# A nanobody against a Sphingomonas MoaD/ThiS family protein

## The starting design and how it sits

The starting design is a nanobody directed at a MoaD/ThiS family protein from Sphingomonas.

Target sequence: MERVTSAFEYEGLQMNVRFYGRLADLLGEQMKLDMADCSIGQLRAAIADRHPLARAEILSQRVRACVHDVIAGEDHLVGAGGTVEFFPPVSGG

Starting nanobody: EVQLQASGGGLVQAGGSLRLSCAASGSSFRVAFWAWYRQSPGKERELVAKSIAGVTSYADSVKGRFTISNDAAKNTVDLQMNSLKPEDTAVYYCNALTYDTSSDDFDYEDVWGQGTQVTVSS

A model of the two together, with the target as the first chain:
């Protein structure tokens, strides 16, 4: 494998995102985003931009974000290299 | 509700520069991303530039000439337009994706400014 000297050095601080349930069916179980520190709201926007067909789902107020096993609000900041988990609506529909 | 106010347009000769600005106002909101679009007569609105958490991207036709930047503290976004060409003539619109912070039930909303005319003469 050939080494990419500049791009990998900047991408070493990726945001790690996990999706569960129906979200994983739409988005996959894991996603890595090249983002600096951001809020949960900004993270949702970035996911929606990358995956337009999932926009309505990821921006839904019924999809909750968790950081370190705690439900996180939209203003919660996550640093580069952090991990965020998104969970589908609790009520079956 | 959130409102966007764009300014900075005008008439400029080809090769010149303009800086557009857009400010968001309202209560209990955050901006999740910023974008600039433009529309020429008889054409569809097209994306010019966007910024999400500091990650920027541009339409091919403006790369290297236009720069998007934002000030999170002031809720503003700018578009610096250099080396302008007659084909850059259009109404420029700022756009933001916002969410409400006033309760536990957040809502995301696409918000659009009124547009500002940019005219580049040859």
């Amino acid at each position: 494998m050939e080494r990419v000297t500049s791009a990998f050095e900047y991408e070493g601080l990726q945001m790690n995102v996990r999706f569960y349930g129906r979200l994983a069916d739409l988005l996959g179980e894991q996603m890595k985003l090249d983002m600096a520190d951001c809020s949960i709201g900004q993270l949702r926007a970035a996911i929606a931009d990358r995956h337009p067909l999932a926009r309505a789902e990821i921006l839904s107020q019924r999809v909750r974000a968790c950081v370190h096993d705690v439900i996180a609000g939209e203003d919660h900041l996550v640093g580069a290299g952090g991990t965020v988990e998104f969970f589908p609506p609790v009520s079956g529909g | 509700e959130v409102q966007l106010q764009a300014s900075g347009g005008g008439l400029v000769q080809a090769g010149g520069s303009l800086r557009l600005s857009c400010a968001a106002s309202g209560s209990s909101f955050r901006v999740a991303f910023w974008a600039w679009y433009r529309q020429s007569p008889g054409k569809e609105r097209e994306l010019v530039a966007k910024s999400i958490a500091g990650v920027t991207s541009y339409a091919d036709s403006v790369k290297g000439r236009f720069t998007i930047s934002n000030d999170a503290a002031k809720n503003t976004v700018d578009l610096q337009m250099n080396s302008l060409k007659p084909e850059d003539t259009a109404v420029y619109y700022c756009n933001a994706l916002t969410y409400d912070t006033s309760s536990d039930d957040f809502d995301y909303e696409d918000v659009w400014g009124q547009g500002t005319q940019v005219t580049v003469s040859s």

Numbering runs sequentially along each chain, without an antibody scheme. All structures and outcomes here are computed predictions, and none has been measured.

The nanobody's CDR2 loop lies against a target helix, with Ala53 on its Gln42, Ile52 on its Ala46 and Asp49, and Lys50 in a salt bridge with that aspartate. In CDR1, Arg30 pairs with target Asp75.

CDR3 supplies the rest. Leu97 rests on target Ala45 and Leu59, and Asp110 pairs with target Arg55. Three aromatic residues, Tyr99, Phe106 and Tyr108, gather around target Glu74, the latter two also covering target Arg44.

Each step modifies the baseline, meaning the best design so far, and is compared with it.

## CDR3 and the surrounding contacts

Step 1 combines Tyr99Asn, Phe106Leu and Asp110Gly, and ranks far lower. In the baseline, Tyr99 hydrogen-bonds to target Asp75 and the Glu74 backbone, Phe106 lies against target Arg44, Gln61 and Glu74, and Asp110 pairs with target Arg55. The variant has no reliable placement. Losing two rings and a charge could explain that, though their shares are unknown.

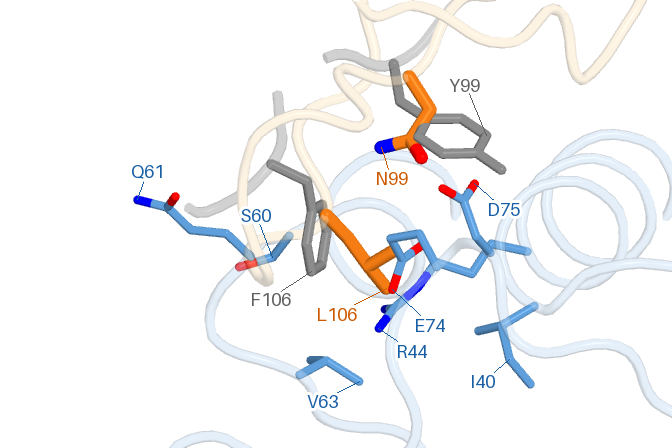
Phe106Leu and Tyr99Asn overlaid on the baseline pose near target Arg44, Glu74 and Asp75, with old side chains gray, new ones orange and target residues blue. Here and below, any dashes link polar atoms that lie close in one sampled model; a bond that most other predictions lack is treated as absent in the text.

In step 2, Arg30Gln with Leu97Asp also ranks far lower, leaving the docking uncertain. Glutamine cannot keep the salt bridge to target Asp75, and aspartate brings a charge to where leucine covered target Ala45 and Leu59. Burying a carboxylate against such nonpolar groups is usually costly.

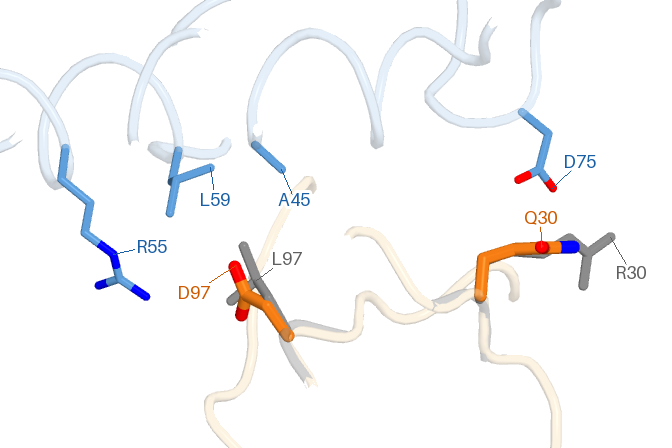
Leu97Asp and Arg30Gln overlaid on the baseline pose, with target Ala45, Leu59 and Asp75.

Step 3 pairs Leu97Ile with Tyr108Phe and falls far down the ranking. Both replacements are conservative, yet no dependable pose emerges. Isoleucine branches nearer the backbone and may fit target Ala45 and Leu59 less well, while phenylalanine lacks the hydroxyl for Tyr108's hydrogen bond to target Glu74.

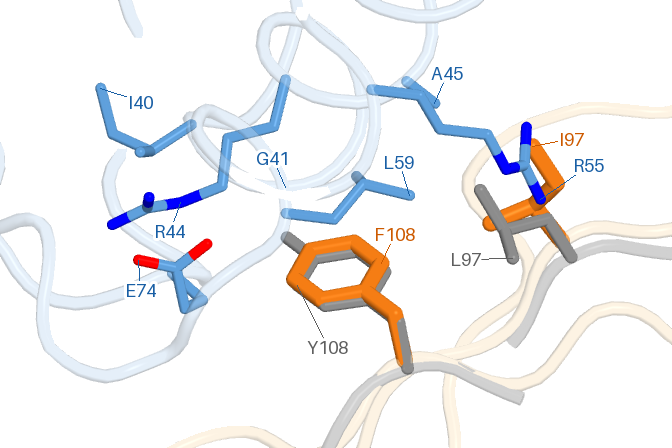
Tyr108Phe and Leu97Ile among target Arg44, Ala45, Leu59 and Glu74.

Asp105Asn and Tyr108Leu, in step 4, rank far below the baseline, with no settled placement. Asp105 only grazes target Gln61, whereas Tyr108 lies against target Arg44 and Leu59 and bonds to Glu74. That makes the lost tyrosine the likelier cause.

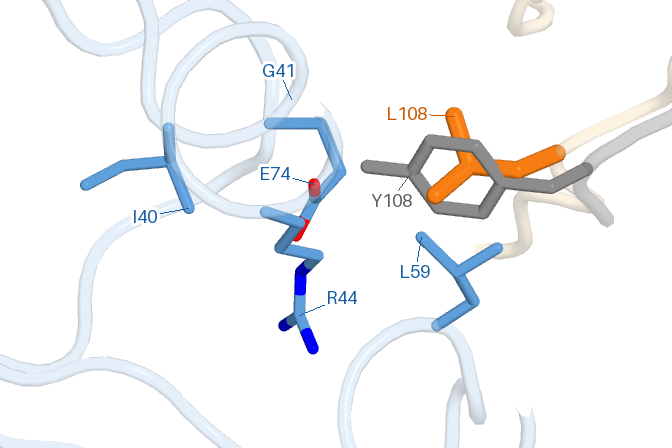
Tyr108Leu beside target Arg44, Leu59 and Glu74.

Step 5 brings Lys50Asn, Thr101Gln and Phe106Gln, and the design ranks much lower. It gives up the lysine's charge at target Asp49 and the ring against target Arg44, Gln61 and Glu74, and lengthens a residue that just reached target Asp75. Without a trustworthy pose, these effects cannot be separated.

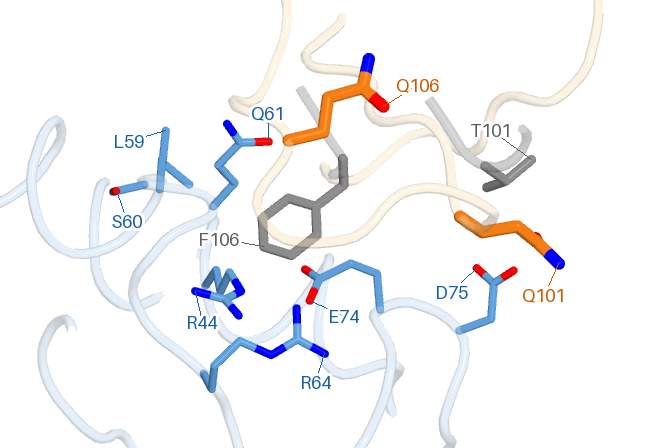
Phe106Gln and Thr101Gln overlaid on the baseline pose near target Arg44, Gln61 and Asp75.

With Val55Ile, Tyr99Trp and Asp110Arg, step 6 ranks far lower and docks ambiguously. Val55 is marginal, brushing target Asp34. More plausibly, tryptophan cannot reproduce the tyrosine's hydrogen bonds at target Glu74 and Asp75, or the new arginine repels target Arg55.

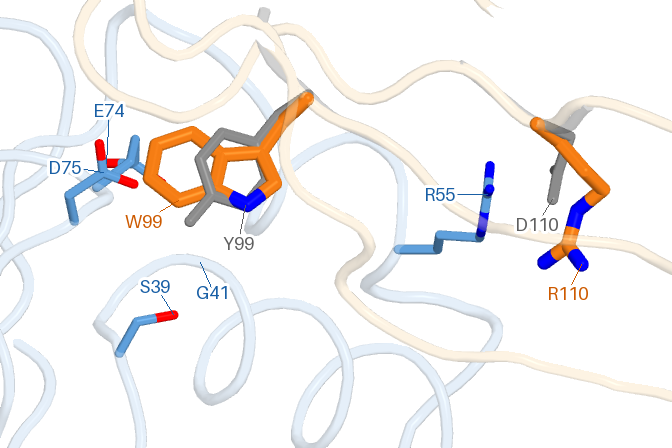
Tyr99Trp and Asp110Arg overlaid on the baseline pose, with target Arg55, Glu74 and Asp75.

Step 7, Asp105Glu plus Phe106Leu, lands far lower too, without a credible pose. The first replacement keeps the charge at a slight contact with target Gln61. The second trades a flat ring for a smaller, branched group, which may cover target Arg44 and Glu74 poorly.

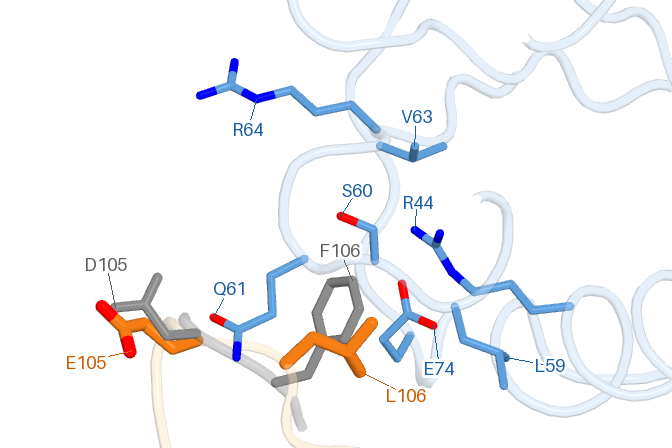
Phe106Leu and Asp105Glu near target Arg44, Gln61 and Glu74.

## The target helix and nearby loops

Ala32Tyr, Thr101Phe and Asp105Ser make up step 8, which ranks far lower. The original residues all touch the target lightly: Ala32 at its Gly41, Gln42 and Ala45, Thr101 at its Asp75, and Asp105 at its Gln61. The new rings may be too bulky, but the pose is too uncertain to show this.

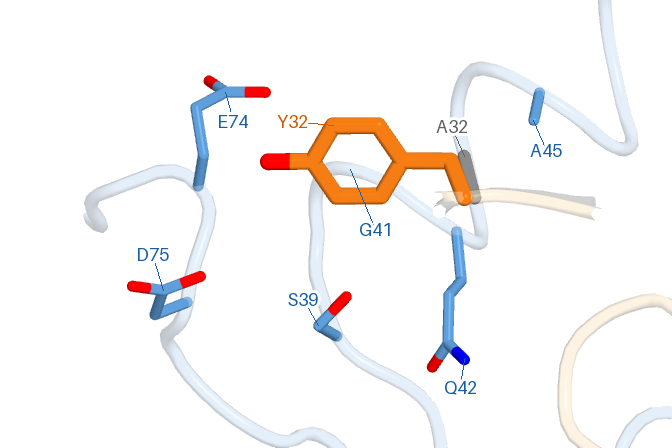
Ala32Tyr facing target Gly41, Gln42 and Ala45.

Step 9 makes Phe33Arg alone and ranks far lower, with no reliable docking. This CDR1 phenylalanine only skims target Ala45, so its contacts do not explain the size of the drop.

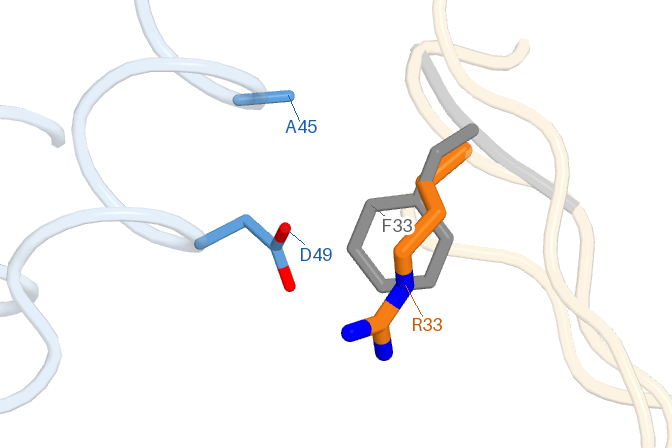
Phe33Arg overlaid on the baseline pose, beside target Ala45 and Asp49.

For step 10, Arg30Tyr joins Tyr108Met, and the ranking is much lower. The salt bridge to target Asp75 is no longer possible, and flexible methionine offers neither a ring for target Arg44 nor a hydroxyl for Glu74. Either loss might account for the unresolved pose.

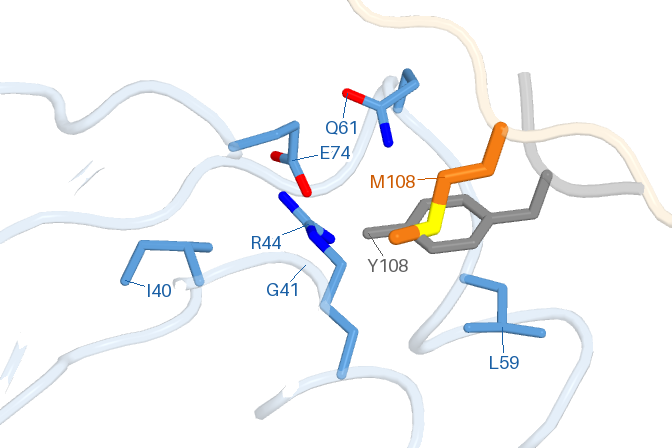
Tyr108Met near target Arg44, Leu59 and Glu74.

Step 11, Ala32Val, ranks higher. Where alanine hardly reached target Gly41, Gln42 and Ala45, valine sits snugly against them. Ile52 also gains contact with target Ala45, while Tyr99 leaves target Gly41. A modest increase in nonpolar bulk seems to fill the space over these helix residues, where the tyrosine of step 8 may have been too large. Val32 enters the baseline.

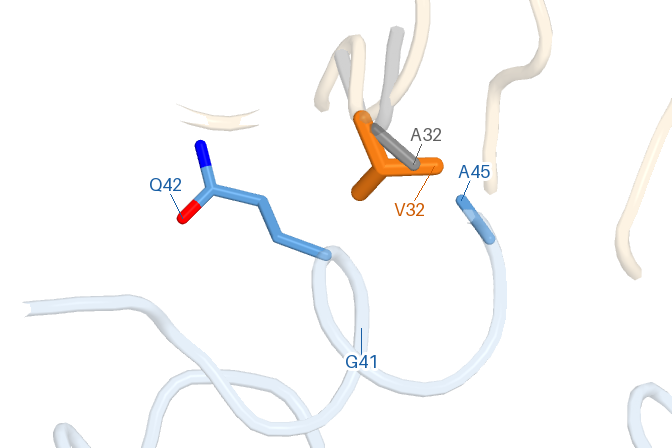
Ala32Val against target Gly41, Gln42 and Ala45.

Step 12 combines Phe33Arg, Val55Ile and Phe106Tyr, and ranks far higher. Phe33 lies against target Asp49 in this baseline, and arginine keeps that contact while adding a salt bridge. Lys50 and Ile52 stop packing against the aspartate, and Ile52 gains target Gln42. Position 55 moves from target Met35 to a faint contact with Asp34. Tyr106 retains target Gln61 and Glu74, loses the packing on Arg44, and brings a hydroxyl to this polar patch.

All three replacements are carried forward, and none can take sole credit. Phe33Arg ranked far lower in step 9, so its value apparently depends on its companions, perhaps Val32 or Tyr106.

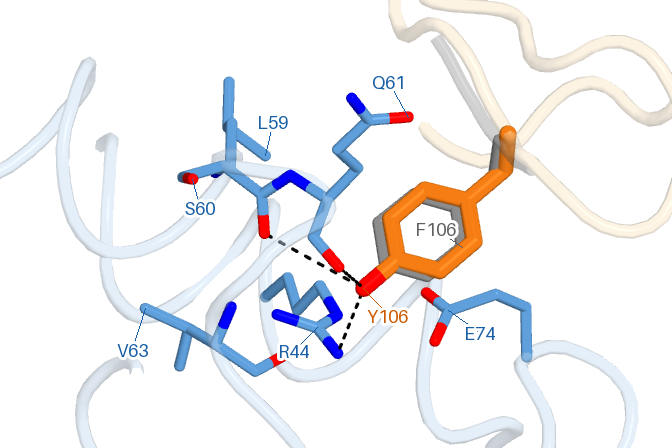
Phe106Tyr among target Arg44, Ser60, Gln61, Val63 and Glu74.

Arg30Ser with Lys50Ser, in step 13, ranks higher and becomes the baseline. Ser30 has no persistent target contact in place of the salt bridge to target Asp75, and Ser50 merely brushes target Asp49. Tyr99 also loses its hydrogen bond to target Asp75. These losses do not explain the gain, though Arg33 may have made a second positive charge at target Asp49 redundant.

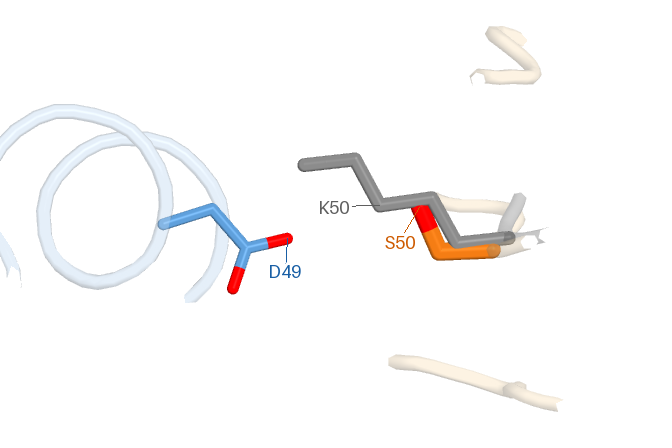
Lys50Ser beside target Asp49.

## The polar contacts and the rim

Step 14 introduces Arg33Leu, Tyr106Ala and Asp107Thr, and ranks far lower. Leu33 rests on target Ala45, giving up the Asp49 salt bridge. In the current baseline, Tyr106 hydrogen-bonds to target Arg44 and the backbone of Ser60 and Val63, and packs against Ser60, Gln61 and Glu74; alanine keeps only a trace of the Gln61 contact. Thr107 loses the aspartate's light touch on that residue. Gains elsewhere, including Tyr99's restored bond to target Asp75, evidently do not compensate.

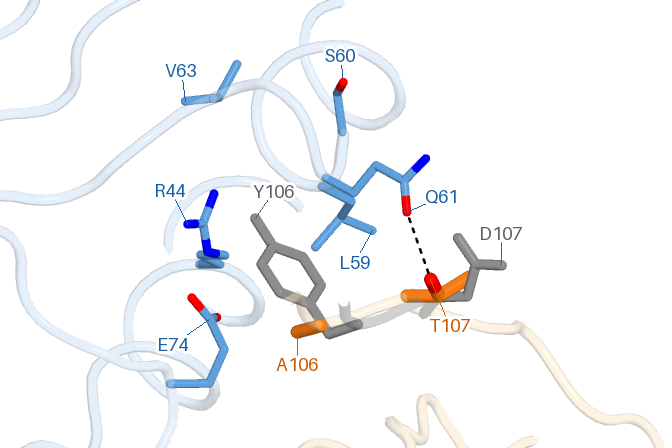
Tyr106Ala and Asp107Thr near target Arg44, Ser60, Gln61 and Val63.

In step 15, Asp105Asn ranks about level with the baseline and is not kept. A faint contact with target Gln61 disappears, and the charge seems dispensable. This supports suspecting Tyr108Leu in step 4, although the background differs.

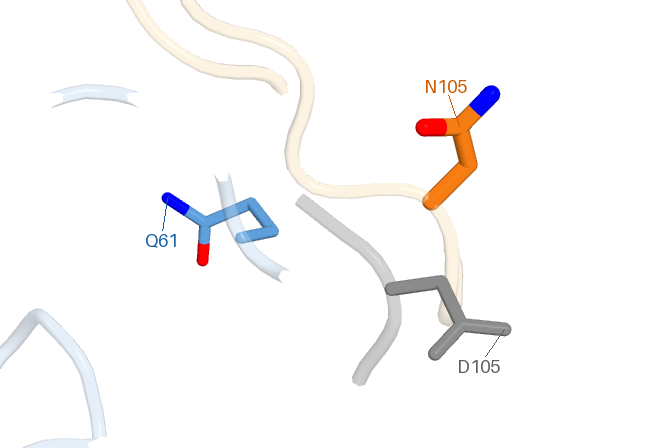
Asp105Asn beside target Gln61.

Arg33Tyr alone, step 16, ranks far lower. The ring lies against target Ala45 and Asp49 but cannot form arginine's salt bridge. In this background, packing appears to be a poor substitute for positive charge, consistent with the leucine in step 14.

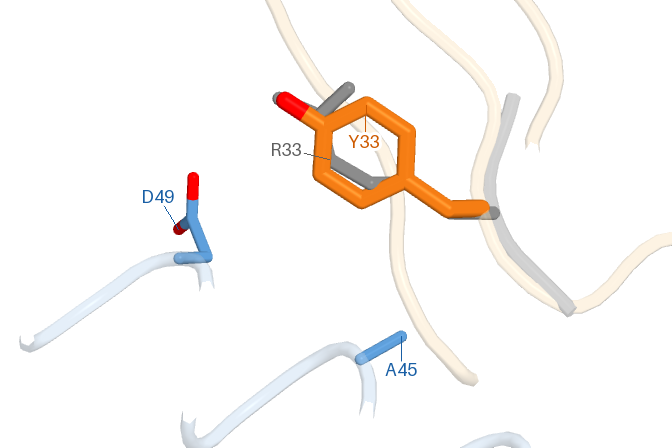
Arg33Tyr against target Ala45 and Asp49.

Step 17 reverts one position with Ile55Val, and the ranking is essentially unchanged. Valine rests on target Met35 instead of grazing Asp34, and Tyr106 gains a backbone hydrogen bond with target Gln61. Ile55 stays, but the gain in step 12 probably came from positions 33 and 106.

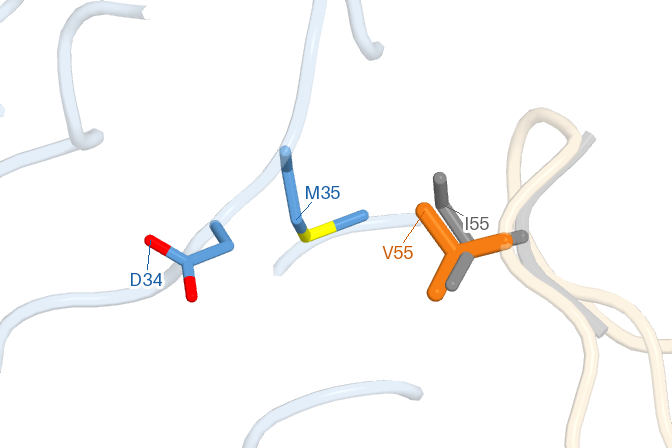
Ile55Val near target Asp34 and Met35.

Step 18 pairs Ala53Gln with Tyr108Asp and ranks much lower, with no dependable pose. Glutamine may crowd target Gln42, where alanine fitted. Aspartate removes the ring from target Arg44, Leu59 and Glu74, and puts a like charge near that glutamate.

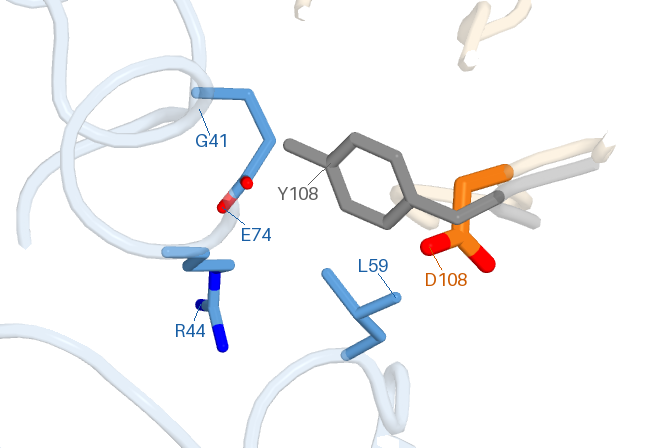
Tyr108Asp overlaid on the baseline pose, among target Arg44, Leu59 and Glu74.

Tyr99Arg, Asp105Leu and Asp110Asn, in step 19, rank far below the baseline. Arg99 keeps the contact with target Glu74 and adds a salt bridge to Asp75, while Leu105 remains marginal at target Gln61. Asn110 hardly reaches target Arg55, losing that salt bridge, and Tyr108 trades its packing on target Glu74 for Gly41. The new ion pair apparently cannot offset the other changes.

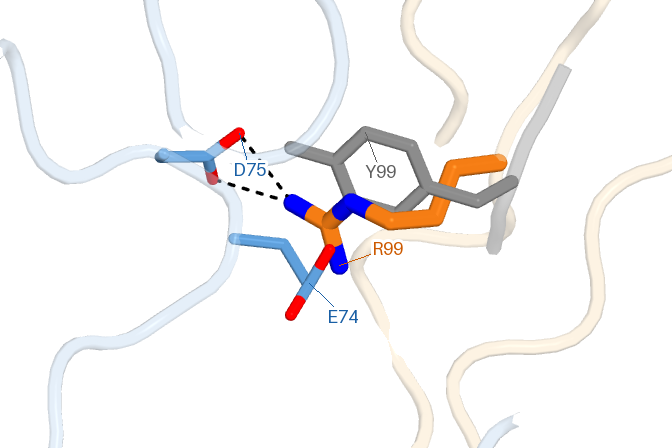
Tyr99Arg beside target Glu74 and Asp75.

## What this target wants

The best design is the baseline from step 13, carrying Arg30Ser, Ala32Val, Phe33Arg, Lys50Ser, Val55Ile and Phe106Tyr. It ranks far higher than the start, and its interface is predicted with confidence.

Final nanobody: EVQLQASGGGLVQAGGSLRLSCAASGSSFSVVRWAWYRQSPGKERELVASSIAGITSYADSVKGRFTISNDAAKNTVDLQMNSLKPEDTAVYYCNALTYDTSSDDYDYEDVWGQGTQVTVSS

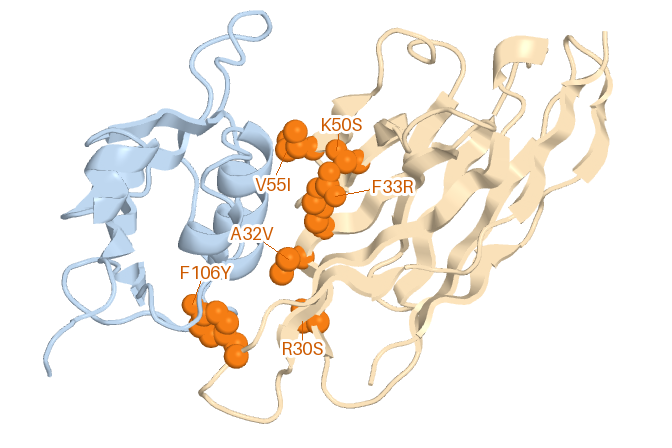
The final complex, with the target pale blue, the nanobody pale orange and side chains that differ from the start as orange spheres.

The predictions favor compact nonpolar side chains over the target helix from Gly41 to Ala46: Val32, Ile52 and Ala53, with Leu97 spanning target Ala45 and Leu59. Valine at 32 is supported by a single replacement. Once it and Tyr106 are present, position 33 favors arginine, paired with target Asp49.

In CDR3, the predictions favor tyrosines around target Glu74. Tyr99 packs against it, Tyr106 bonds to target Arg44 and the Ser60 and Val63 backbone, and Tyr108 covers target Arg44 and Leu59 while bonding to Glu74. Asp110 supplies the charge opposite target Arg55. Every variant that replaced Leu97, Tyr99, Tyr108 or Asp110, or removed the ring at 106, ranked far lower, although each also carried other replacements.

The rim looks more tolerant, accepting serine at 30 and 50 together, valine or isoleucine at 55, and aspartate or asparagine at 105. A salt bridge to target Asp75 appears unnecessary. The predictions argue against trading the CDR3 tyrosines for small or aliphatic residues, placing a charge at 97, adding a large ring at 32, or removing the charges that face target Asp49 from position 33 and target Arg55 from position 110.